# Reading an antibody interface with a phage-related repressor

The target is a putative phage-related repressor from Clostridiaceae, or possibly one domain of it. The site is a mostly helical surface near its N-terminus that includes a short connecting loop.

Target sequence: MRPNKEYILELVNKNNWSQNKFAKKAGVSNATISRWTNGKRGAGSELIAGIIRAFPNESINKLFFL

Starting antibody Fv: VH: QVQLVQSGAEVKKPGASVKVSCKASGYTFDLYLIHWVRQAPGQGLEWMGRIFVFRGTTKYAPRLQDRVTMTRDTSTSTVYMELSSLRSEDTAVYYCARTFFGIQYYWGQGTTVTVSS VL: DVVMTQSPLSLPVTLGQPASISCKSSQSLLDSDGDNYLNWFQQRPGQSPRRLIYENTKRDSGVPDRFSGSGSGTDFTLKISRVEAEDVGVYYCMQTYKGALTFGQGTRLEIK

This is the structural model for those sequences.
Amino acid sequence: MRPNKEYILELVNKNNWSQNKFAKKAGVSNATISRWTNGKRGAGSELIAGIIRAFPNESINKLFFL
Amino acid sequence: QVQLVQSGAEVKKPGASVKVSCKASGYTFDLYLIHWVRQAPGQGLEWMGRIFVFRGTTKYAPRLQDRVTMTRDTSTSTVYMELSSLRSEDTAVYYCARTFFGIQYYWGQGTTVTVSS
Amino acid sequence: DVVMTQSPLSLPVTLGQPASISCKSSQSLLDSDGDNYLNWFQQRPGQSPRRLIYENTKRDSGVPDRFSGSGSGTDFTLKISRVEAEDVGVYYCMQTYKGALTFGQGTRLEIK
């Protein structure tokens, strides 16, 4: 399960969230967000769970690629 | 090193349209927002709208939504703001500004648009 | 739209003295997490705007610690502990919580 970074960042932007706010919503560190957004591929289980937690009303099929 | 360079000053008549460009250089990703903000002479700042460059999705200020269109050309790293049915009160400096997660805030130099009869 | 009201609109200050700018919003900017969606921008003469403060209290990179934000909900304050010559310009608050993003009308800071 790989995050759809473009869609997730669009959701963050629609909410006008800073990186700190997104990290708080996801329950992960700012460093975890930065490493993921700065070009690392894939995400660990902590970030995957965090994305689901940040967007509880979004479908898994929109948030992630198989 | 990130620069936003806007197109030059324009003089227009009421009822015309203007299209201002904002070209980004010095970065490698399309995952950012471009906002457009204008400032009439001697006045404060007014947010016009934003575009998410990667998907081309937009949000406009309600006062302007029927007259403003924002587009992008990813091959040239350029965003455009078009304002139609111009009025004298549209005379302003128009700024583009790039934002990404609140950690990158780069502004264009501004584009003066003068609407006079 | 959320209306942002600044006071004073003109603020002459002696070099080295503190300055304080008020911003009031027509709706609360405080979310359920306790975060305020309030920003402060500076525009120096002849320049494009620059963000100073986000989430009411957090300084942007490169912003001196003499700038601080305080308040919550509908009432916010930008403080400059000791005004320097480079601080001349117009200061705007801006909300990013509800609807269209809206600015206050601006406060012109001048050295007297």
């Amino acid at each position: 399960m790989r995050p759809n970074k473009e869609y997730i960042l669009e959701l963050v932007n629609k909410n006008n969230w800073s990186q700190n706010k997104f990290a708080k919503k996801a329950g992960v560190s700012n460093a975890t967000i930065s490493r993921w957004t700065n070009g690392k591929r894939g995400a660990g289980s902590e970030l995957i769970a965090g994305i689901i937690r940040a967007f509880p009303n979004e479908s898994i099929n929109k948030l992630f690629f198989l | 090193q990130v620069q936003l360079v806007q197109s030059g000053a324009e003089v227009k008549k009421p009822g015309a349209s203007v299209k201002v460009s904002c070209k980004a250089s010095g970065y490698t990703f399309d995952l950012y927002l471009i906002h457009w903000v204008r400032q009439a002479p001697g006045q404060g700042l007014e947010w016009m709208g934003r575009i998410f460059v990667f998907r081309g999705t937009t949000k406009y200020a309600p006062r302007l939504q029927d007259r403003v269109t924002m587009t992008r050309d990813t091959s040239t790293s350029t965003v455009y703001m078009e304002l139609s049915s111009l009025r004298s009160e549209d005379t302003a400096v128009y700024y583009c500004a790039r934002t990404f997660f609140g950690i990158q805030y780069y502004w264009g130099q501004g584009t003066t648009v003068t609407v006079s009869s | 739209d959320v209306v942002m009201t600044q006071s004073p609109l003109s603020l002459p200050v002696t070099l080295g003295q503190p300055a304080s700018i008020s911003c009031k919003s027509s709706q609360s900017l405080l979310d359920s997490d306790g975060d305020n969606y309030l920003n402060w921008f500076q525009q120096r003469p002849g320049q494009s705007p620059r963000r100073l403060i986000y989430e009411n209290t957090k300084r942007d990179s490169g912003v001196p610690d003499r700038f601080s934000g305080s308040g919550s909900g509908t009432d916010f304050t930008l403080k400059i502990s000791r005004v320097e010559a480079e601080d001349v310009g117009v200061y705007y608050c801006m909300q990013t919580y509800k609807g269209a993003l809206t600015f206050g009308q601006g406060t012109r800071l001048e050295i007297k």

All structures and outcomes here are computed predictions, not measurements. Binder residues are marked VH or VL, and unmarked residues belong to the target. Numbering is sequential along each chain. Each mutant is made from the running best, initially the starting design.

## 1. VL L101T

Problem: VL L101 in CDR-L3 only grazes N16. Would VL L101T be preferred for engaging the target?

Solution: No, neither is predicted to bind better, so leucine stays. Threonine makes no steady contact, suggesting that this position contributes little.

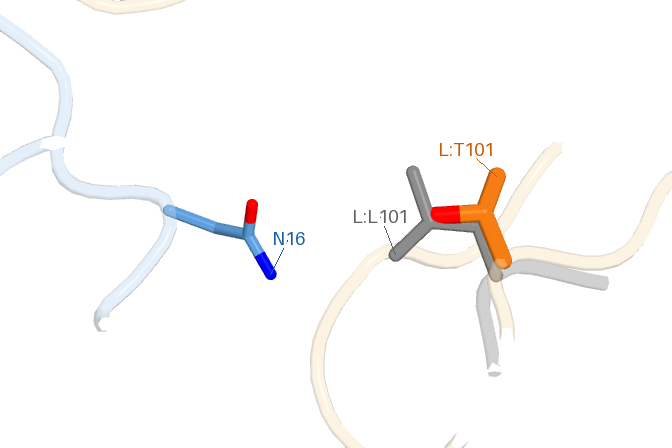
VL L101T beside N16, with the old side chain gray, the new one orange and target residues blue. Each close-up shows one of several predicted models, with close polar atoms joined by dashes; the text goes by what most predictions agree on, which may be fewer bonds.

## 2. VH F52P

Problem: VH F52 in CDR-H2 rests against E10. Would VH F52P make the binder better?

Solution: Probably, yes: it ranks higher and becomes the running best. Proline has no steady contact, VH T57 loses its hydrogen bond to E10, and VH R55 now reaches E6. These changes do not clearly explain the gain.

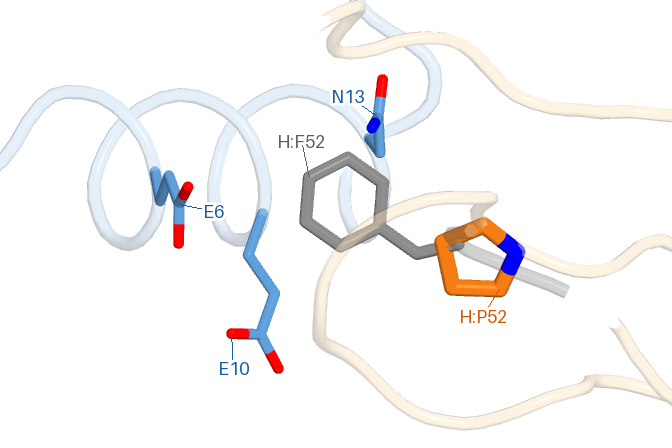
VH F52P with E6, E10 and N13.

## 3. VH L31D

Problem: VH L31 in CDR-H1 lies against K5, E6 and L9. Is VH L31D tolerated without loss of predicted affinity?

Solution: Yes, with predicted affinity about unchanged, and the running best stands. Aspartate touches only L9, so leucine's wider packing seems dispensable.

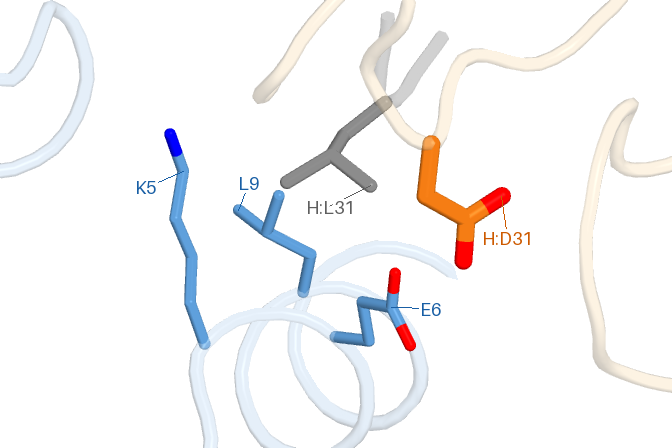
VH L31D with K5, E6 and L9.

## 4. VL D31I

Problem: VL D31 in CDR-L1 forms a salt bridge with K21. Does predicted binding rise after VL D31I?

Solution: No, it is predicted to fall sharply, and aspartate stays. The complex cannot be modelled reliably. A likely cause is that hydrophobic isoleucine offers the lysine's charge no partner.

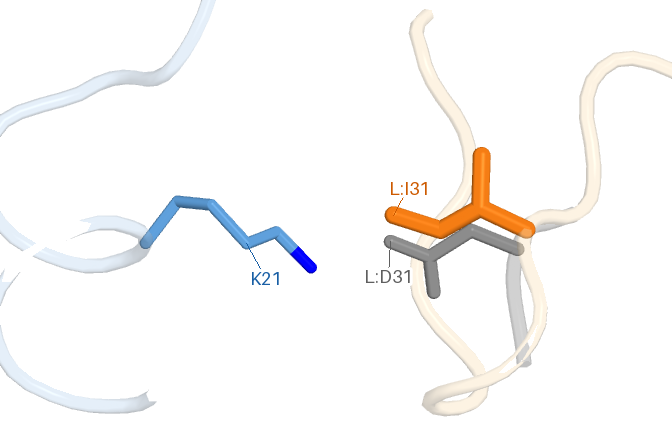
VL D31I beside K21.

## 5. VL D31E

Problem: VL D31E lengthens that same partner of K21 while keeping its charge. Is it expected to enhance affinity, reduce it or leave it alone?

Solution: It reduces predicted affinity and is set aside. Glutamate bridges to K21 and K25, and VL D35 gains packing against K21, so the contacts do not explain the loss. The shorter acid may simply fit with less strain.

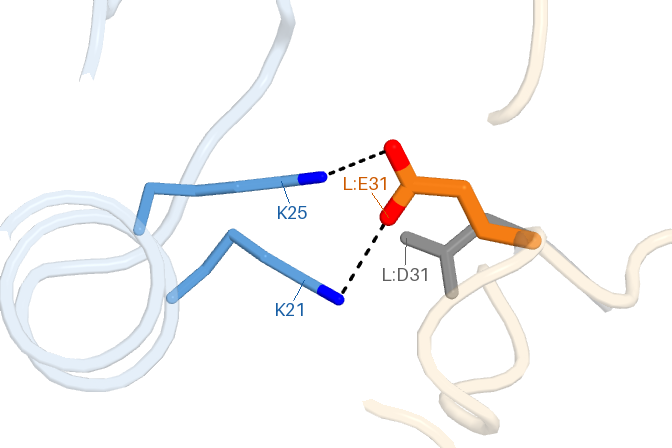
VL D31E with K21 and K25.

## 6. VL T96N

Problem: VL T96 in CDR-L3 touches N16 and hydrogen-bonds to it through the binder's backbone. Would you keep VL T96N or drop it?

Solution: Either way, predicted binding hardly shifts, and threonine remains. Asparagine preserves these contacts, plausibly because a backbone bond depends little on the side chain.

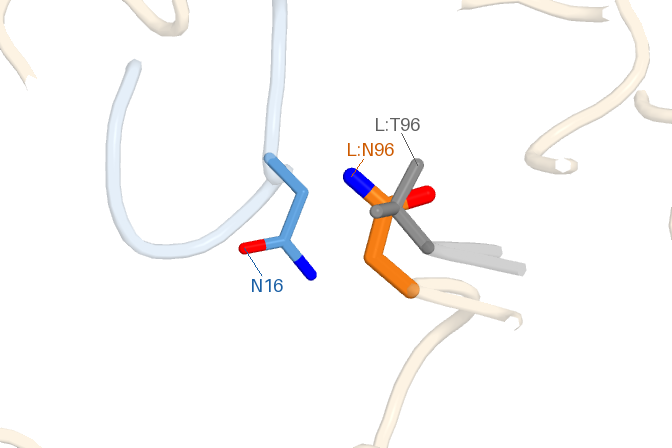
VL T96N beside N16.

## 7. VH L31D, VH P52F and VL K58Q

Problem: VH L31 touches K5, E6 and L9, VH P52 has no steady contact, and VL K58 in CDR-L2 brushes N20. Would a mutant combining VH L31D, VH P52F and VL K58Q be preferred?

Solution: Yes, it is predicted to bind better and becomes the running best. VH D31 forms a salt bridge with K5, the restored VH F52 meets L9 and E10, and VH T57 regains its bond to E10. VL Q58 has no steady contact, and VL D33 stops touching K24. The new charge pair may help, but no substitution can be credited alone.

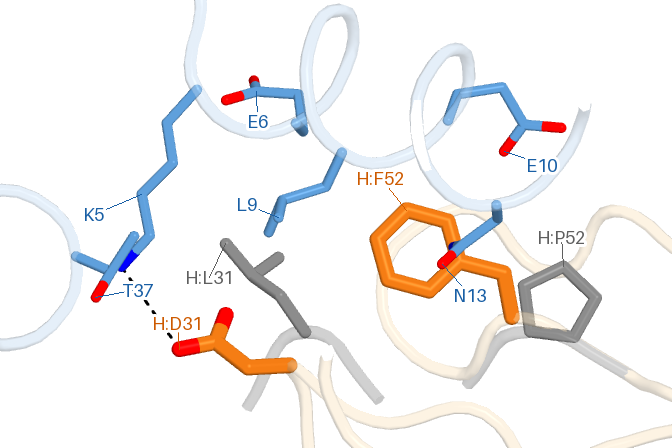
VH L31D and VH P52F with target residues including K5, L9 and E10.

## 8. VH F52R, VH F54H and VH F101Q

Problem: In CDR-H2, VH F52 touches L9 and E10, and VH F54 touches E6. VH F101 in CDR-H3 nestles among L9, V12, S18, Q19, F22, I33 and T37. Would VH F52R, VH F54H and VH F101Q together improve the binder?

Solution: Probably not; it looks far worse and is dropped. No reliable bound structure emerges. Trading phenylalanines for polar side chains probably sacrifices hydrophobic packing, though their effects cannot be separated.

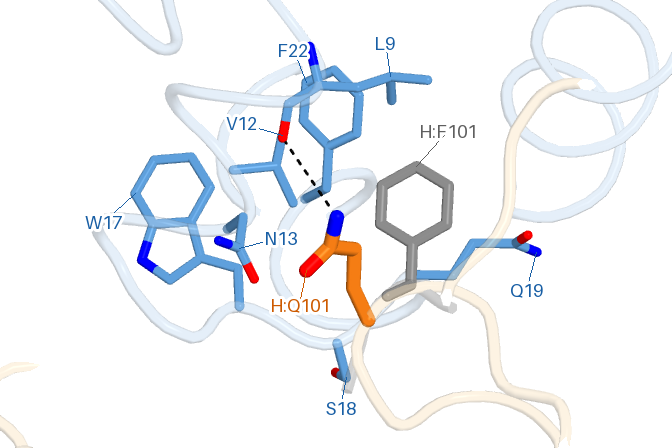
VH F101Q with target residues including L9, V12, Q19 and F22.

## 9. VH R50Q

Problem: In the running best, VH R50 in CDR-H2 only skims N13 and K14. Is VH R50Q tolerated without loss of predicted affinity?

Solution: No, predicted affinity is lost, so arginine stays. Glutamine grazes N13, and VL D33 touches K24 again, which explains little. Arginine hydrogen-bonds to N16 in the starting design, so its reach may matter.

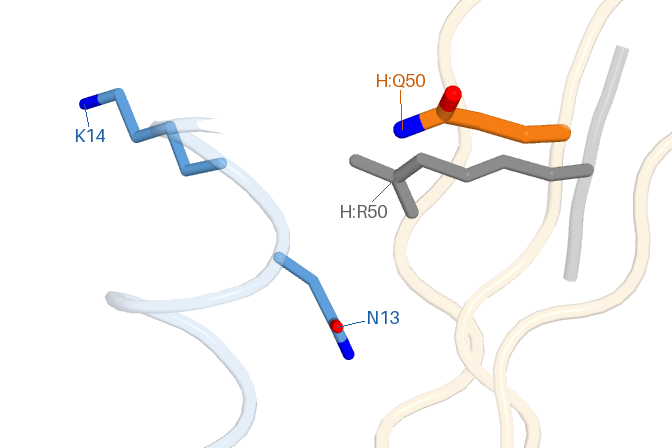
VH R50Q with N13 and K14.

## 10. VL D35A

Problem: VL D35 in CDR-L1 forms salt bridges with K21 and K24. Does predicted binding rise after VL D35A?

Solution: No, computed binding falls steeply, and aspartate is retained. The binder's placement becomes uncertain. Alanine cannot pair with either lysine, which probably removes an electrostatic anchor.

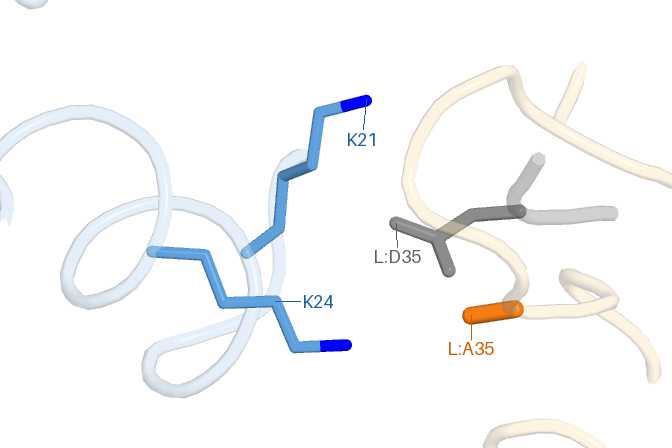
VL D35A with K21 and K24.

## 11. VH D31Y

Problem: VH D31 now pairs with K5. Would you categorise the predicted effect of VH D31Y as enhancing, reducing or neutral?

Solution: It is modelled as affinity-reducing and is not kept. Tyrosine lies against K5, E6 and L9 and hydrogen-bonds to E6, while VH F52 loses touch with L9. The added contacts apparently fail to repay the lost salt bridge and neighbouring packing.

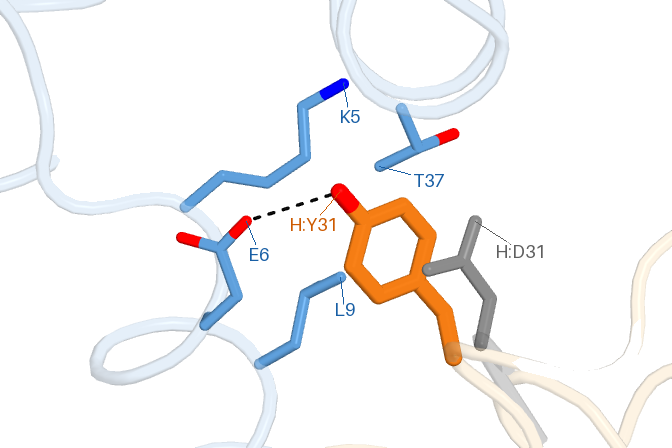
VH D31Y with K5, E6, L9 and T37.

## 12. VH F101H

Problem: VH F101 occupies the pocket lined by L9, V12, F22 and I33, also touching S18, Q19 and T37. Would you keep VH F101H or drop it?

Solution: Drop it; predicted binding suffers badly. Histidine makes a backbone-to-backbone hydrogen bond with Q19 but packs only against L9. Its smaller, more polar ring seems poorly suited to this greasy pocket.

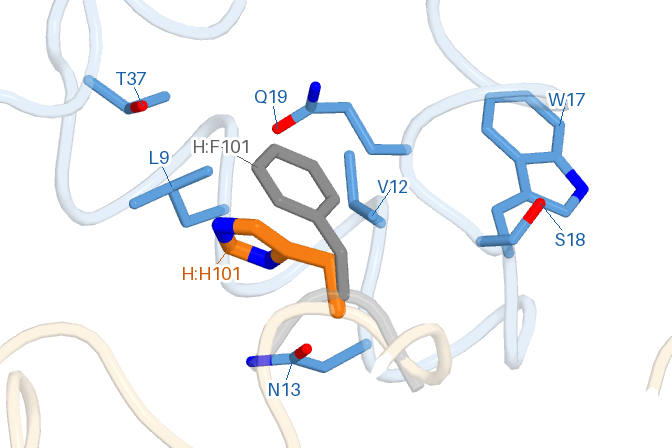
VH F101H with target residues including L9, V12, Q19 and T37.

## 13. VH D31N, VH L33N and VH F100Y

Problem: VH D31 pairs with K5, VH L33 in CDR-H1 touches N13, and VH F100 in CDR-H3 rests on L9 and T37. Would VH D31N, VH L33N and VH F100Y together be preferred?

Solution: No, the running best is predicted to bind better and stands. VH N31 touches L9, VH N33 hydrogen-bonds to N13, and VH Y100 hydrogen-bonds to T37. These bonds, which compete with water, may be a poor exchange for the salt bridge and nonpolar packing. Individual effects remain unresolved.

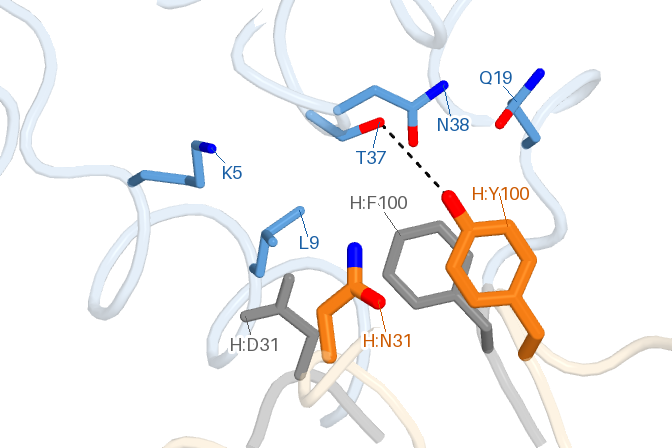
VH D31N and VH F100Y with target residues including K5, L9 and T37.

## 14. VH R55Y

Problem: VH R55 in CDR-H2 lies against E10 and forms a salt bridge with it. Would VH R55Y make the binder better?

Solution: Probably, yes: it ranks far higher and becomes the running best. Tyrosine spreads over E6, Y7 and E10. VH D31 gains packing against E6 and VL D35 against K21, while VH F101 leaves S18. Broad ring contact along this helix appears worth more than the charge pair.

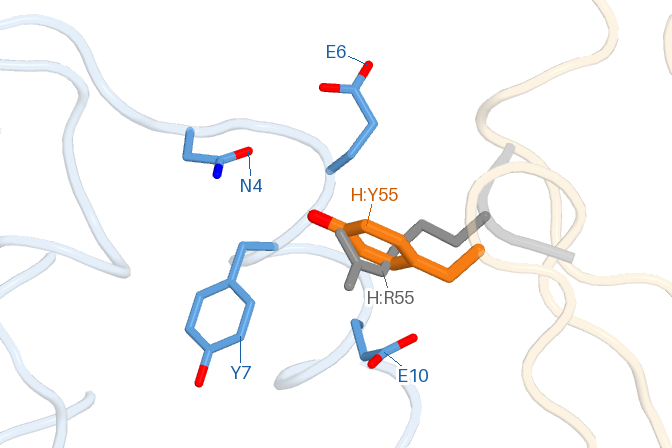
VH R55Y with N4, E6, Y7 and E10.

## 15. VH F54H, VH F100K and VH F101N

Problem: VH F54 touches E6, VH F100 meets L9 and T37, and VH F101 fills its pocket while bonding to the Q19 backbone. Are VH F54H, VH F100K and VH F101N tolerated together?

Solution: No, predicted affinity drops greatly, and the mutant is discarded. VH H54 still touches E6, but VH K100 has no steady contact and VH N101 merely brushes L9, Q19 and T37. VH D31 also leaves E6. Lost CDR-H3 packing is a plausible cause, consistent with mutant 12.

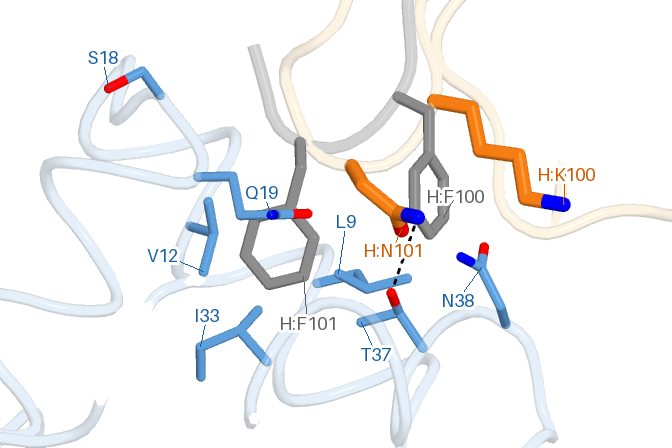
VH F101N and VH F100K with target residues including L9, Q19, I33 and T37.

## 16. VH D31F

Problem: VH D31 pairs with K5 and touches L9 and the like-charged E6. Does predicted binding rise after VH D31F?

Solution: No, it is predicted to fall a long way, so aspartate stays. Phenylalanine rests on K5 and E6, and VL D35 loses its packing against K21. As with tyrosine, a bulky ring seems a poor replacement for an established salt bridge, even though it removes possible repulsion from E6.

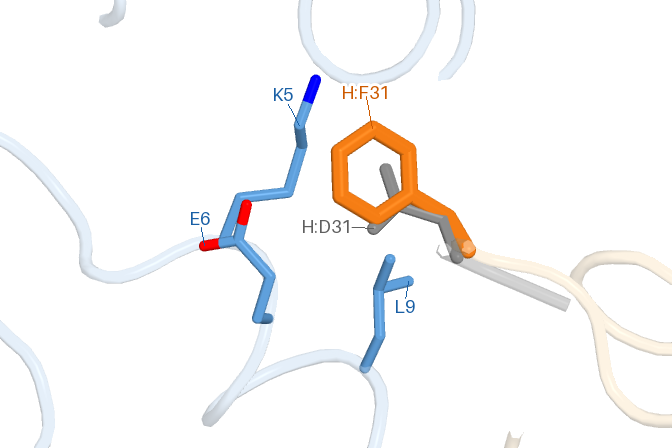
VH D31F with K5, E6 and L9.

## 17. VH R50I, VH F100Y and VL L101D

Problem: VH R50 now hydrogen-bonds to N16 and the N13 backbone, VH F100 touches L9 and T37, and VL L101 grazes N16. Is combining VH R50I, VH F100Y and VL L101D expected to be enhancing, reducing or neutral?

Solution: It strongly reduces predicted affinity and is dropped. VH I50 only skims N13, and VL D101 makes no steady contact. VH Y100 keeps the packing and bonds to the T37 backbone. Among other shifts, VL Y37 gains contact with N16 but loses its hydrogen bond to W17. Losing arginine's bonds may contribute, in keeping with mutant 9.

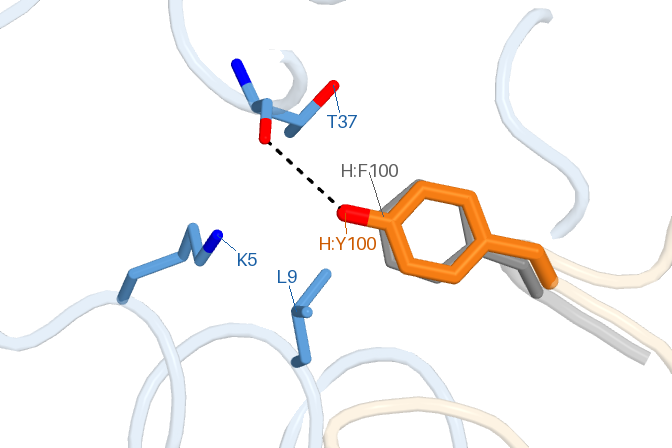
VH F100Y with K5, L9 and T37.

## What this target wants

The overall best is mutant 14, which ranks far above the start and differs from it by VH L31D, VH R55Y and VL K58Q.

Final sequence: VH: QVQLVQSGAEVKKPGASVKVSCKASGYTFDDYLIHWVRQAPGQGLEWMGRIFVFYGTTKYAPRLQDRVTMTRDTSTSTVYMELSSLRSEDTAVYYCARTFFGIQYYWGQGTTVTVSS VL: DVVMTQSPLSLPVTLGQPASISCKSSQSLLDSDGDNYLNWFQQRPGQSPRRLIYENTQRDSGVPDRFSGSGSGTDFTLKISRVEAEDVGVYYCMQTYKGALTFGQGTRLEIK

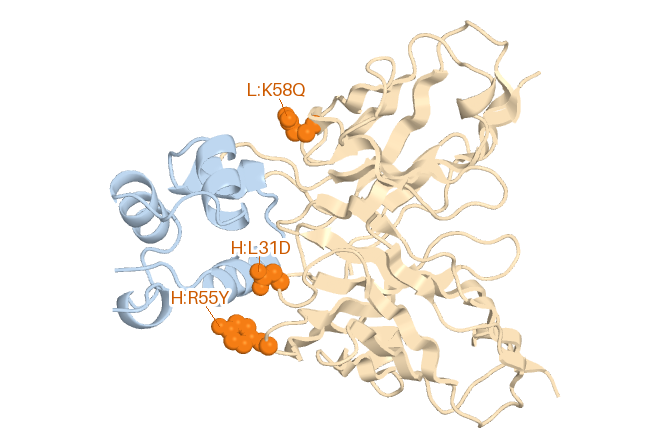
The final complex, with the target pale blue, the binder pale orange and side chains that differ from the start as orange spheres.

On VH, the predictions favor phenylalanine at 101 for the pocket around L9, V12, F22 and I33, and tyrosine at 55 across E6, Y7 and E10. They also favor arginine at VH 50 near N13 and N16, and aspartate at VH 31 when it pairs with K5. VH F52, VH F54 and VH F100 add packing, although proline once outranked VH F52 and the other two are never changed alone.

On VL, they favor aspartates at 31 and 35, facing K21 and K24. VL 96 accepts asparagine and VL 101 accepts threonine with little effect.

The predictions argue against polar replacements for VH F101, aromatic rings at VH 31, removing VH R50, neutralising VL D31 or VL D35, and even lengthening VL D31 to glutamate.